A phenylalanine sits on a strand of the target, its aromatic ring offering an oily surface in a neighbourhood rich in arginines. The target is the protein known as Inhibitor of host transcription, possibly just one domain of it, and the binder is a helical minibinder of 67 residues. Every structure and binding effect described here is computed rather than measured.

Target sequence: MFIETKYTNMRVQIMNAQTMTNEQIAKLFDMKLSSNGFQAIDKKGRGHFLTDLRQRVMKAEKTKAKATKTRKVREEQEPSVSAEDLLHELQSESSDYWFIRDTQPGMDSLTHGLNVYVSAGKPDHHRLIVRSNQLSMKEIDRELGYLNPRKQEEGHHRAKTTVFFSNKTAKEIVEIVEKLKELS

Starting binder sequence: SVPERFERLLDRIERELRAVAGDRERLRAAEARGWREFRAFVEENGLDEEEAEEGLELRIIDAVDDN

Modelled complex:
């Protein structure tokens, strides 16, 4: 079962800080917990609220992630695959008709009620987006939950379910679409 | 606030895409410009790129599908 989408990326960014115990937080700042557990006491005996210290850790983690990402972009970045190259890869793995949907590869299956969009990323790290007018998220989770599908939070006016699968190869994308067709 | 500015950025990108949806060359240019502005915003504000990208991708899909 995929965890709430509104917290998925925030959970990854702040998971260390939010999952740390108050004692672990205090230890990061070379402090000791007060007897009531709501403060950390520094070497000069001054009290600091643990909620404030935890917020500082979360902010520092966010700044560090940004700095690391910036350095990665400058030093080593694989370019994203073109939509046309990805289309070729998808078509080579699939008997369905794939086409460029304006700027992204995609396919439609009216029989199975699927509209499929693929966002090209780095090689072998693409994002699959599927709109289904037949499948519920429960059905998708039951059969494909091991792939960590991410649901759009609210219902969508044009589809019963909109779901994302990240970091997939073209072959994996075609396989996922085939499984979704089998379930439809 | 950052969430509000992000939503306004996505709203503007979507509006620009919809304005040129019937012209493939202009649509590709608008999308490229939108992605560039989006990546700059994400980097400047330290947002998680994967979740933020999903938001923009839905806007692109909606702009195309509504036409």
């Amino acid at each position: 079962m995929f965890i709430e989408t509104k917290y998925t990326n925030m959970r990854v960014q702040i998971m260390n800080a939010q999952t740390m115990t108050n004692e672990q937080i205090a230890k990061l700042f070379d402090m000791k917990l007060s007897s009531n557990g709501f403060q950390a006491i520094d070497k000069k005996g001054r009290g600091h609220f643990l909620t404030d210290l935890r917020q500082r850790v979360m902010k520092a983690e966010k700044t560090k992630a940004k700095a690391t990402k910036t350095r990665k972009v400058r030093e080593e970045q694989e370019p994203s695959v073109s939509a046309e190259d990805l289309l070729h890869e998808l078509q080579s793995e699939s008997s369905d008709y794939w086409f460029i949907r304006d700027t992204q590869p995609g396919m439609d299956s009216l029989t199975h009620g699927l509209n499929v969009y693929v966002s090209a990323g780095k090689p072998d790290h693409h994002r699959l987006i599927v709109r289904s007018n037949q499948l519920s998220m429960k059905e998708i989770d039951r059969e494909l939950g091991y792939l960590n599908p991410r649901k759009q939070e609210e219902g969508h006016h044009r589809a019963k379910t909109t779901v994302f699968f990240s970091n997939k190869t073209a072959k994996e994308i075609v396989e996922i679409v085939e499984k979704l067709k089998e379930l439809s | 606030s950052v969430p509000e500015r992000f939503e306004r950025l996505l709203d503007r990108i979507e509006r620009e895409l919809r304005a040129v949806a019937g012209d493939r060359e202009r649509l590709r240019a608008a999308e490229a410009r939108g992605w560039r502005e989006f990546r700059a915003f994400v980097e400047e504000n330290g947002l998680d790129e994967e979740e933020a990208e999903e938001g923009l991708e839905l806007r692109i899909i909606d702009a195309v599908d509504d036409n």

Each round makes substitutions in the binder and compares the result with the working design, the best one so far.

## Round 1: R28->H and V64->H

Binder R28, in helix 2, forms a salt bridge with target E84, while V64, in helix 3, rests against target D102. How do R28->H and V64->H affect binding strength?

Predicted strength is essentially unaffected, and the starting design stays. The pose shifts: H28 trades the salt bridge for packing against target T103, and H64 adds a hydrogen bond to D102. The gains may offset the loss.

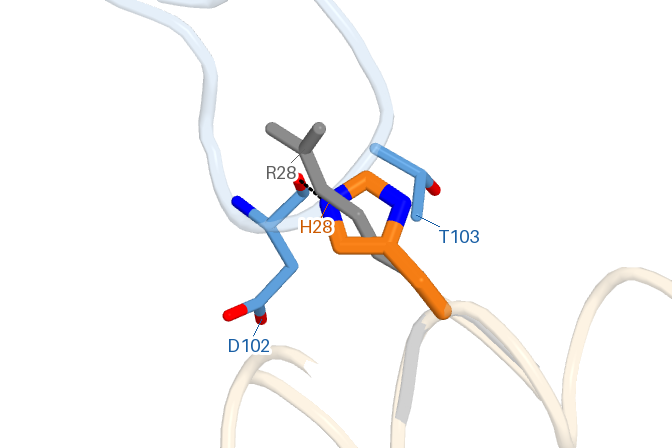
R28->H near target D102 and T103, with the old binder laid onto the new pose, the old side chain gray, the new one orange and target residues blue. In every panel, a dashed line is a polar contact in that particular model; the description keeps to bonds found in a majority of the models.

## Round 2: R39->Y

Binder R39, in helix 2, has no lasting contact with the target. What happens to binding with R39->Y?

Very little, by prediction, so the substitution is left behind. In a shifted pose the tyrosine lies against target R74, a contact that appears to add little.

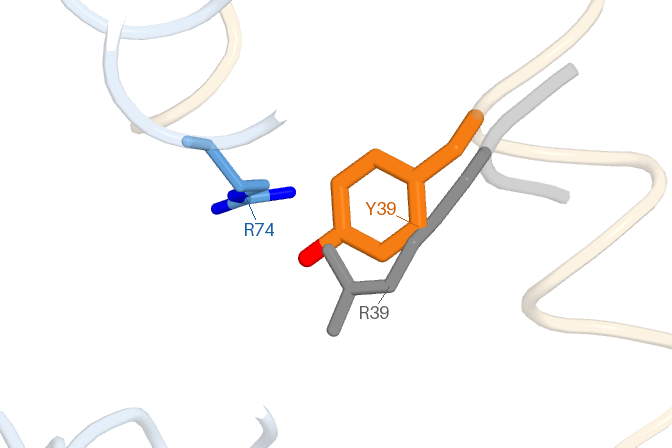
R39->Y beside target R74.

## Round 3: N45->H

Binder N45, at the end of helix 2, also lacks a steady partner on the target. Does N45->H reduce binding?

No, modelled binding holds, and the working design is unchanged. The histidine finds no partner either, which probably explains the indifference. Elsewhere, the pose moves and binder E57 gains packing against target R127.

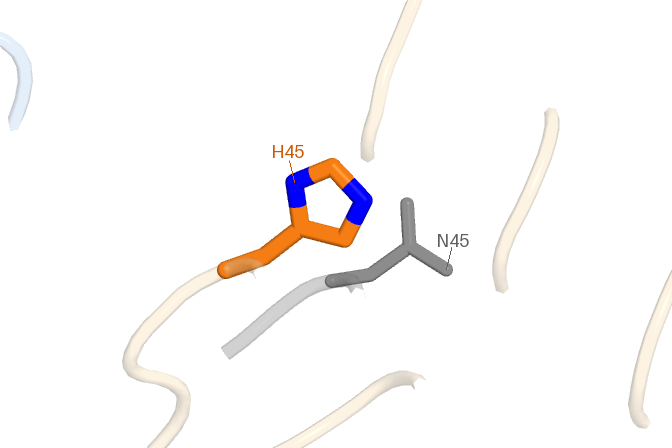
N45->H, with no target residue close enough to be drawn.

## Round 4: E51->Q

Binder E51, in helix 3, only grazes target K6 and R150. Is E51->Q an improvement over the working design?

No, it is predicted to be on par and is not kept. The pose adjusts, and the glutamine packs against R150. With such faint contacts beforehand, the negative charge may have been contributing little.

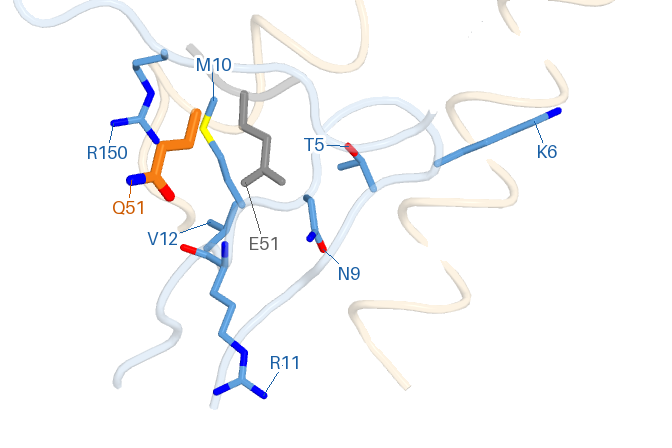
E51->Q among target residues including K6, V12 and R150.

## Round 5: E53->D and L58->Q

In helix 3, binder E53 pairs with the charge of target R127, and L58 leans on target Q152 and F164. Could E53->D with L58->Q boost affinity?

No, the pair is expected to reduce it and is dropped. No reliable pose emerges. A shorter acid might miss R127, and a polar glutamine may suit the F164 ring less well than leucine, but the two effects cannot be separated.

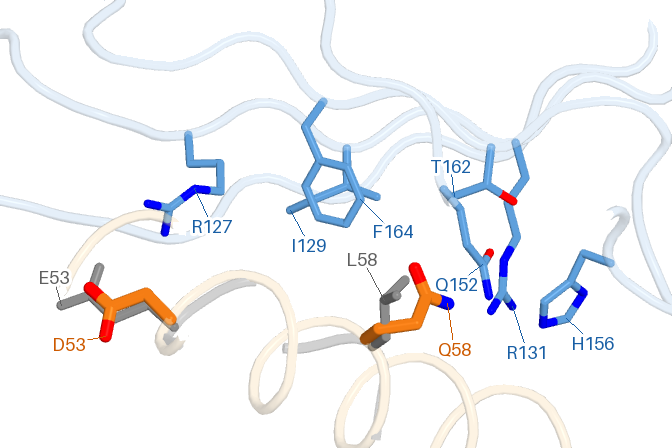
E53->D and L58->Q laid onto the earlier design's pose, near target R127, Q152 and F164.

## Round 6: E57->D

Binder E57, midway along helix 3, hydrogen-bonds to target S119 and forms a salt bridge with target R127. What is the impact of E57->D on binding strength?

Predicted strength increases, and this becomes the working design. Aspartate keeps both interactions in a shifted pose, so the contacts alone do not explain the gain. Being one carbon shorter, it may let the helix sit more snugly on the target's strands, with less flexibility to lose on binding.

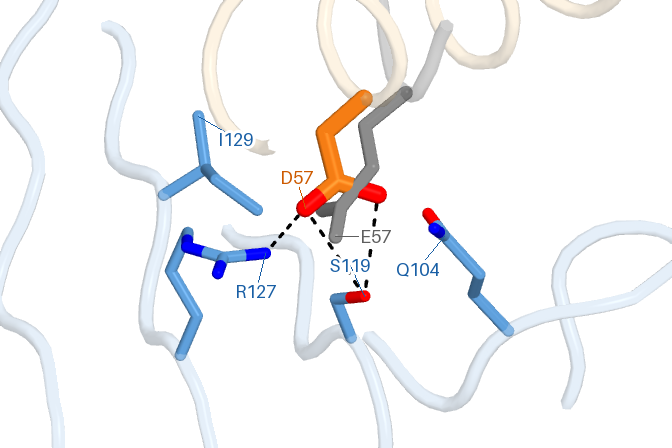
E57->D with target Q104, S119, R127 and I129.

## Round 7: E54->Y

Binder E54, in helix 3, lies against target R150 and F164 and forms a salt bridge with R150. What happens if we go with E54->Y?

Computed binding is roughly unchanged, and E54 stays. The tyrosine loses the salt bridge but packs on both residues, while the pose shifts and binder E53 gains packing against target R127. In this arrangement, the ring may make up for the missing charge.

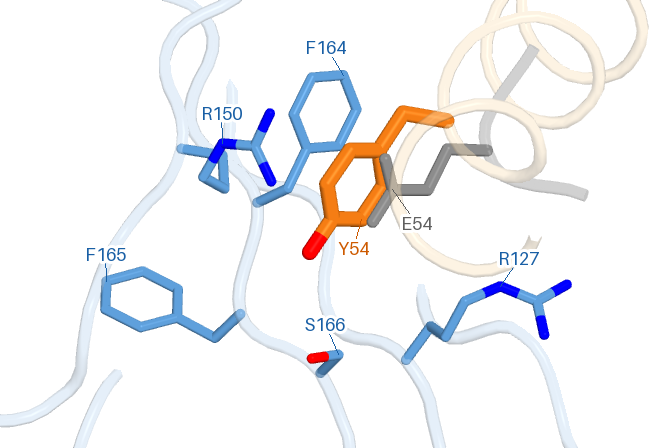
E54->Y near target R127, R150 and F164.

## Round 8: E43->R

Binder E43, in helix 2, makes a salt bridge with target R74. Does reversing its charge with E43->R reduce binding?

No, binding is predicted to hold, though the substitution is not adopted. The pose changes and the arginine settles against target V73. The original salt bridge therefore seems dispensable, as exposed charge pairs often are.

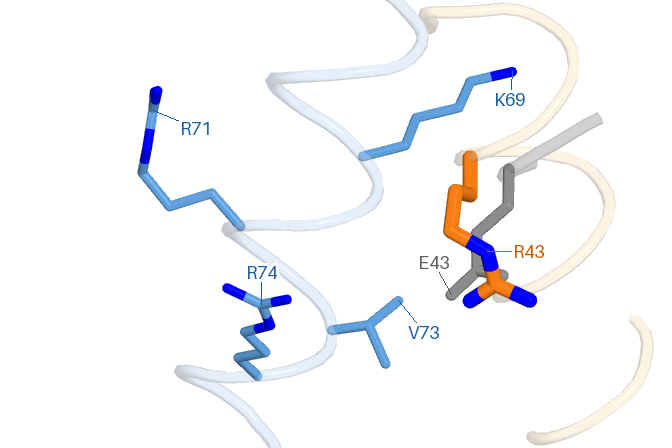
E43->R near target R71, V73 and R74.

## Round 9: R28->N and G46->E

In the working design, binder R28 bridges to target E84, hydrogen-bonds to the backbone of D102 and rests on T103. Binder G46, in the loop after helix 2, has no steady target contact. Are R28->N and G46->E an improvement?

No, they are predicted to be a large step backward and are discarded. The complex cannot be placed with confidence. Asparagine lacks arginine's reach, but histidine was tolerated here in round 1, alongside V64->H. Losing a glycine that may help the loop turn is another possible cause.

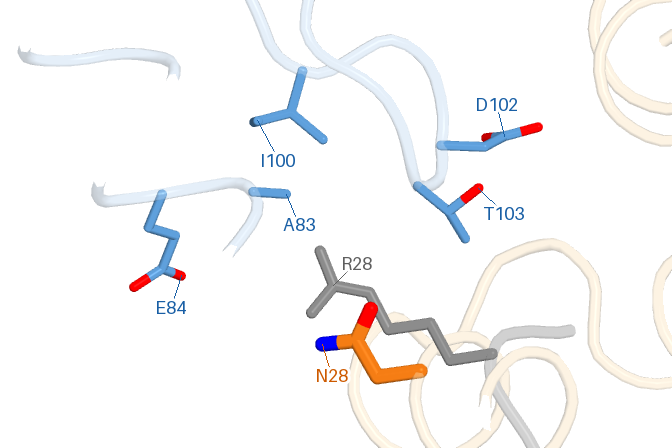
R28->N near target E84, D102 and T103.

## Round 10: E31->K and I61->L

Binder E31, in helix 2, packs against and hydrogen-bonds to target T103. Binder I61, in helix 3, sits on target Y117 and I129. Could E31->K with I61->L boost binding?

No, binding is expected to fall sharply, and neither is kept. There is no dependable pose to inspect. Lysine cannot accept a hydrogen bond as glutamate does, and leucine's different branching may fit the hydrophobic patch poorly. Either could be responsible.

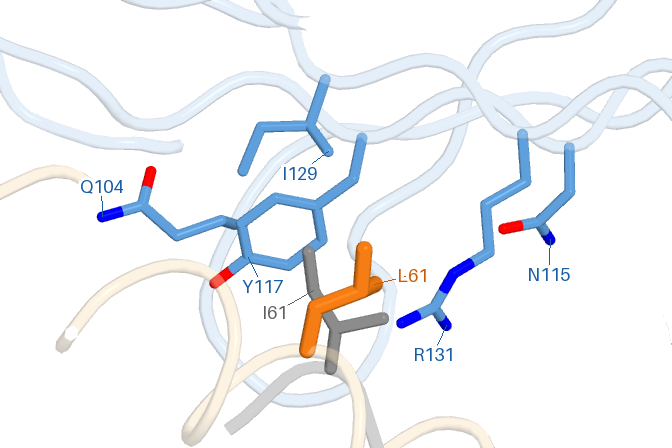
I61->L near target Y117, I129 and R131.

## Round 11: E53->H

Binder E53 still holds its salt bridge with target R127. How does E53->H alone affect binding strength?

Modelled strength decreases, so E53 remains. The variant yields no trustworthy pose, but a mostly neutral histidine cannot replace the charge pairing. Together with round 5, this suggests that the position favors an acid long enough to reach R127.

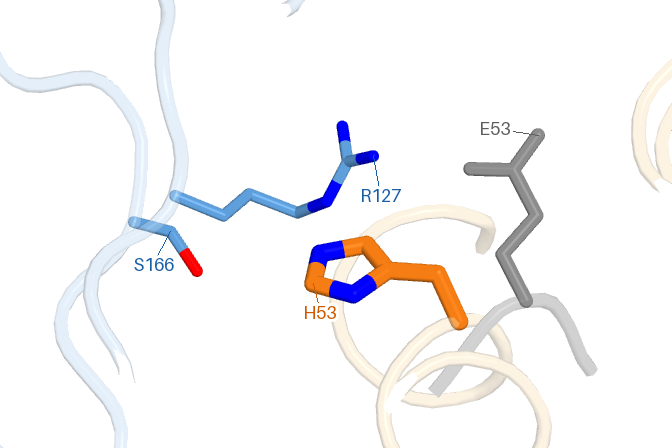
E53->H near target R127 and S166.

## Round 12: E7->K and D57->W

Binder E7, in helix 1, makes no regular contact with the target, whereas D57 engages target S119 and R127. What happens with E7->K and D57->W?

Predicted binding gets much weaker, the pose becomes uncertain, and both are set aside. Tryptophan is the likelier cause, since it puts a bulky, uncharged ring where the shorter of two acids does better. E7->K is not tested alone, however.

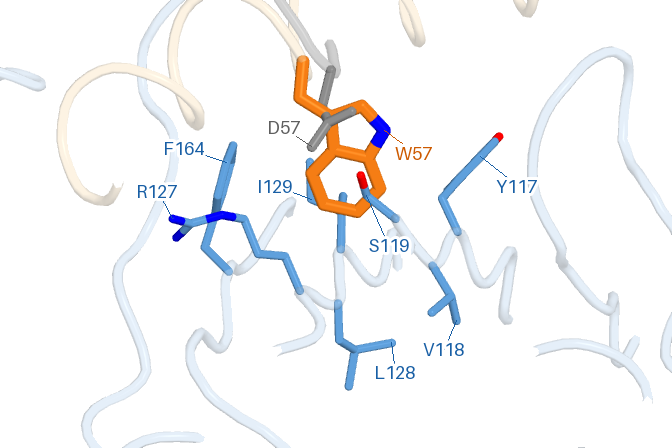
D57->W near target Y117, S119, R127 and I129.

## Round 13: R28->I and E53->Y

Binder R28 reaches target E84, D102 and T103, and binder E53 pairs with target R127. Do R28->I and E53->Y reduce binding?

Yes, the prediction is a large reduction, with no convincing pose, and the working design stands. Neither new side chain can form a salt bridge. The result agrees with the other replacements of E53, although the share due to R28->I is unknown.

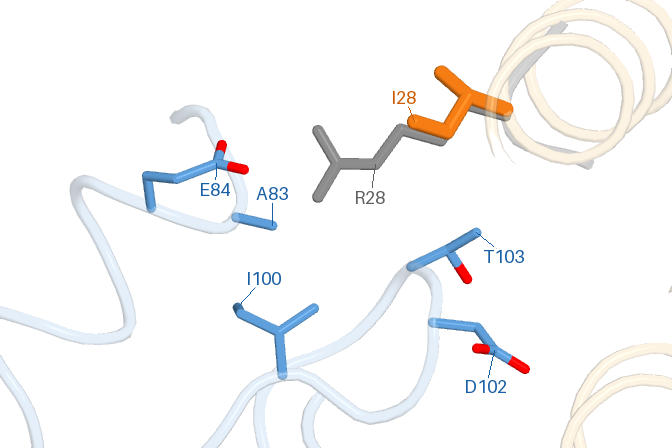
R28->I laid onto the earlier design's pose, near target E84, D102 and T103.

## Round 14: E49->K and G55->I

Binder E49 and G55 both belong to helix 3, and neither touches the target consistently. Is the variant with E49->K and G55->I an improvement?

Yes, it is predicted to be a large one, and both enter the working design. K49 still has no steady partner, but I55 packs against target T5, Y7 and M10. As the pose shifts, binder P3 and F6 meet target I3, and the backbone of binder G46 hydrogen-bonds to that of target M15. The hydrogen bonds from binder E31 to target T103 and binder D65 to target Y117 disappear, as does binder L58's packing on target Q152.

Isoleucine plausibly supplies a hydrophobic surface that glycine lacks, recruiting the start of the target chain. Still, the gain belongs to the pair, since neither substitution is tried alone.

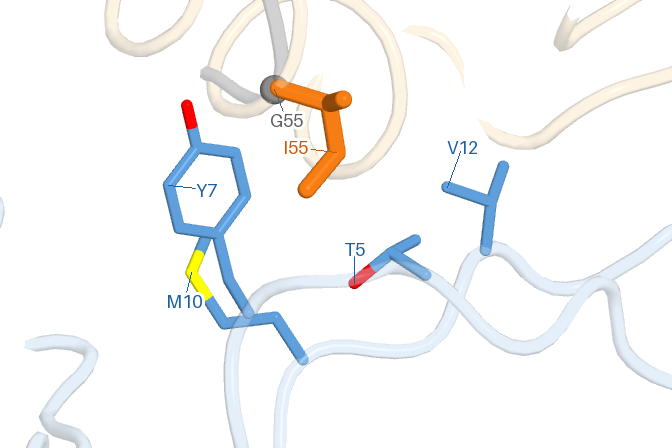
G55->I with target T5, Y7, M10 and V12.

## Round 15: R39->Y and K49->E

Neither R39 nor K49 of the binder has a stable target contact. Could R39->Y with K49->E boost binding?

No, it is expected to reduce binding greatly, and neither is carried forward. Y39 finds no steady partner. E49 gains a salt bridge with target R71, and binder L58 returns to target Q152. However, binder G46 and D48 lose their backbone bonds to target M15 and Q13, and binder I55 leaves target Y7.

Those losses probably outweigh the new contacts. R39->Y was neutral in round 2, which casts suspicion on K49->E, but that test used an earlier design.

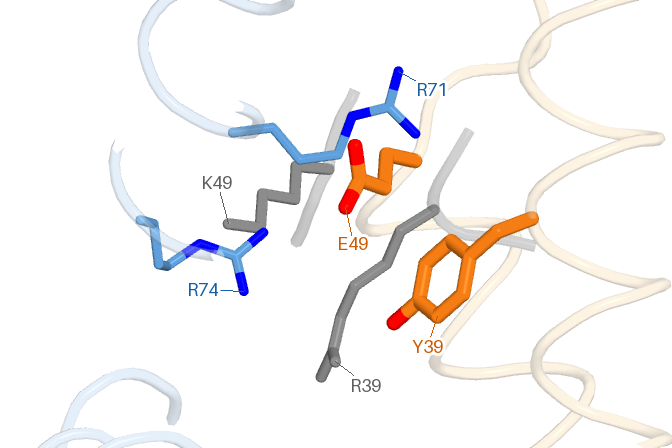
K49->E and R39->Y with target R71 and R74.

## Round 16: E54->Y

Binder E54 continues to pack on target R150 and F164, with a salt bridge to R150. What is the impact of E54->Y on the present working design?

Computed binding strength drops steeply, no credible pose is found, and E54 is retained. The same substitution was neutral in round 7. Perhaps the arrangement adopted in round 14 leaves less room for a ring or depends more on the salt bridge. Tolerance in one design need not transfer to the next.

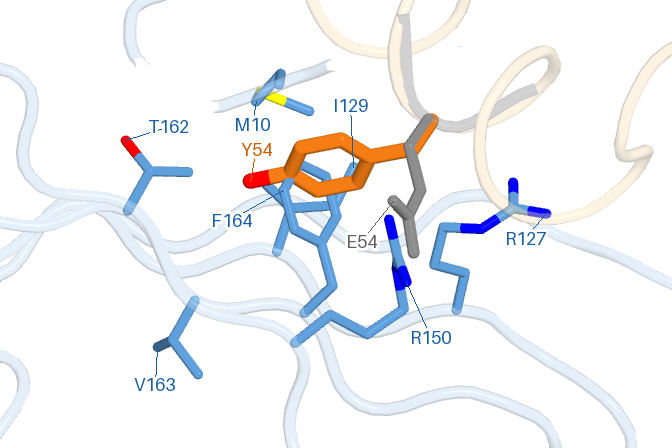
E54->Y laid onto the earlier design's pose, near target M10, R150 and F164.

## Round 17: R39->Y and E54->Y

Binder R39 has no steady hold on the target, while E54 lies against target R150 and F164. What happens when R39->Y accompanies E54->Y?

Binding is predicted to get far weaker, again without a reliable pose, and the pair is dropped. E54->Y alone is enough for a large decline in round 16, and R39->Y shows no sign of rescuing it.

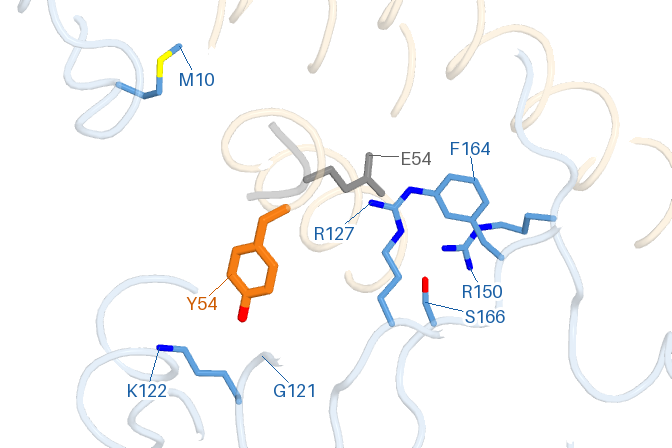
E54->Y near target M10, R127, R150 and F164.

## Round 18: A40->R and I60->L

Binder A40, in helix 2, has no persistent target contact, and I60, in helix 3, just brushes target T103. Do A40->R and I60->L reduce binding?

Yes, modelled binding is much reduced, and neither is kept. In the shifted pose R40 skims target V73, L60 has no steady contact, and binder D65 loses its packing on target R101. These modest changes do not readily explain so large a decline.

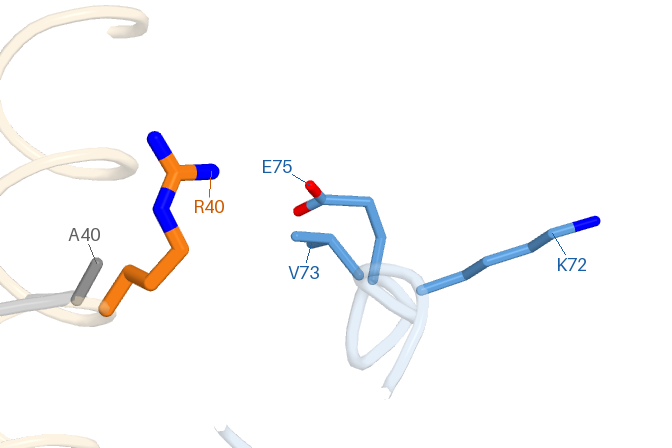
A40->R near target K72, V73 and E75.

## What does this target want from a binder?

The best design overall comes from round 14 and carries E57->D, E49->K and G55->I. It is predicted to bind far better than the start, with a confidently modelled interface.

Final binder sequence: SVPERFERLLDRIERELRAVAGDRERLRAAEARGWREFRAFVEENGLDKEEAEEILDLRIIDAVDDN

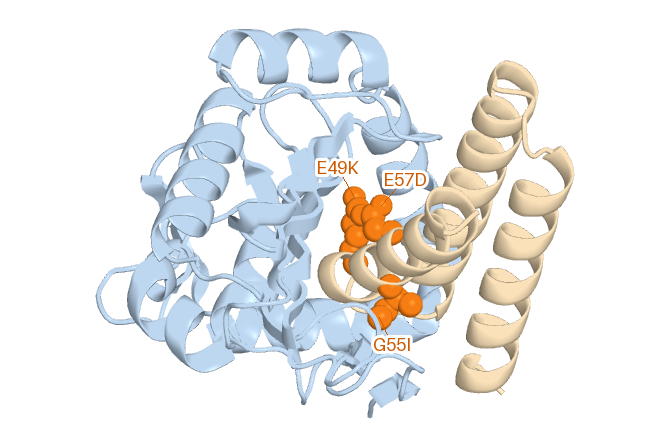
The whole final complex, with the target pale blue, the binder pale orange and the side chains that differ from the start as orange spheres.

The predictions favor a helix 3 that presents acids to the target's arginines. Binder E53 and D57 pair with target R127, E51 and E54 with R150, D62 with R131, and D66 with R158. Single substitutions support glutamate at binder positions 53 and 54 and the shorter aspartate at 57.

Between these charges, the models favor aliphatic side chains: binder I55 on target T5, Y7 and M10, L58 on Y7, M10 and F164, and I61 on Y117 and I129. Binder P3, F6 and L47 extend the hydrophobic contact around target I3, while the loop at binder G46 and D48 pairs its backbone with target M15 and Q13. On helix 2, binder L27 and E31 rest on target T103, and R28 reaches target E84. Binder K49 is worth keeping with I55 despite lacking a steady contact.

The predictions discourage rings at binder positions 53, 54 and, less directly, 57. Replacing G46, L58 or I61 also looks risky, though each is tested only in a pair. Above all, they favor preserving the packing and backbone pairing of this pose over adding an isolated contact at its edge.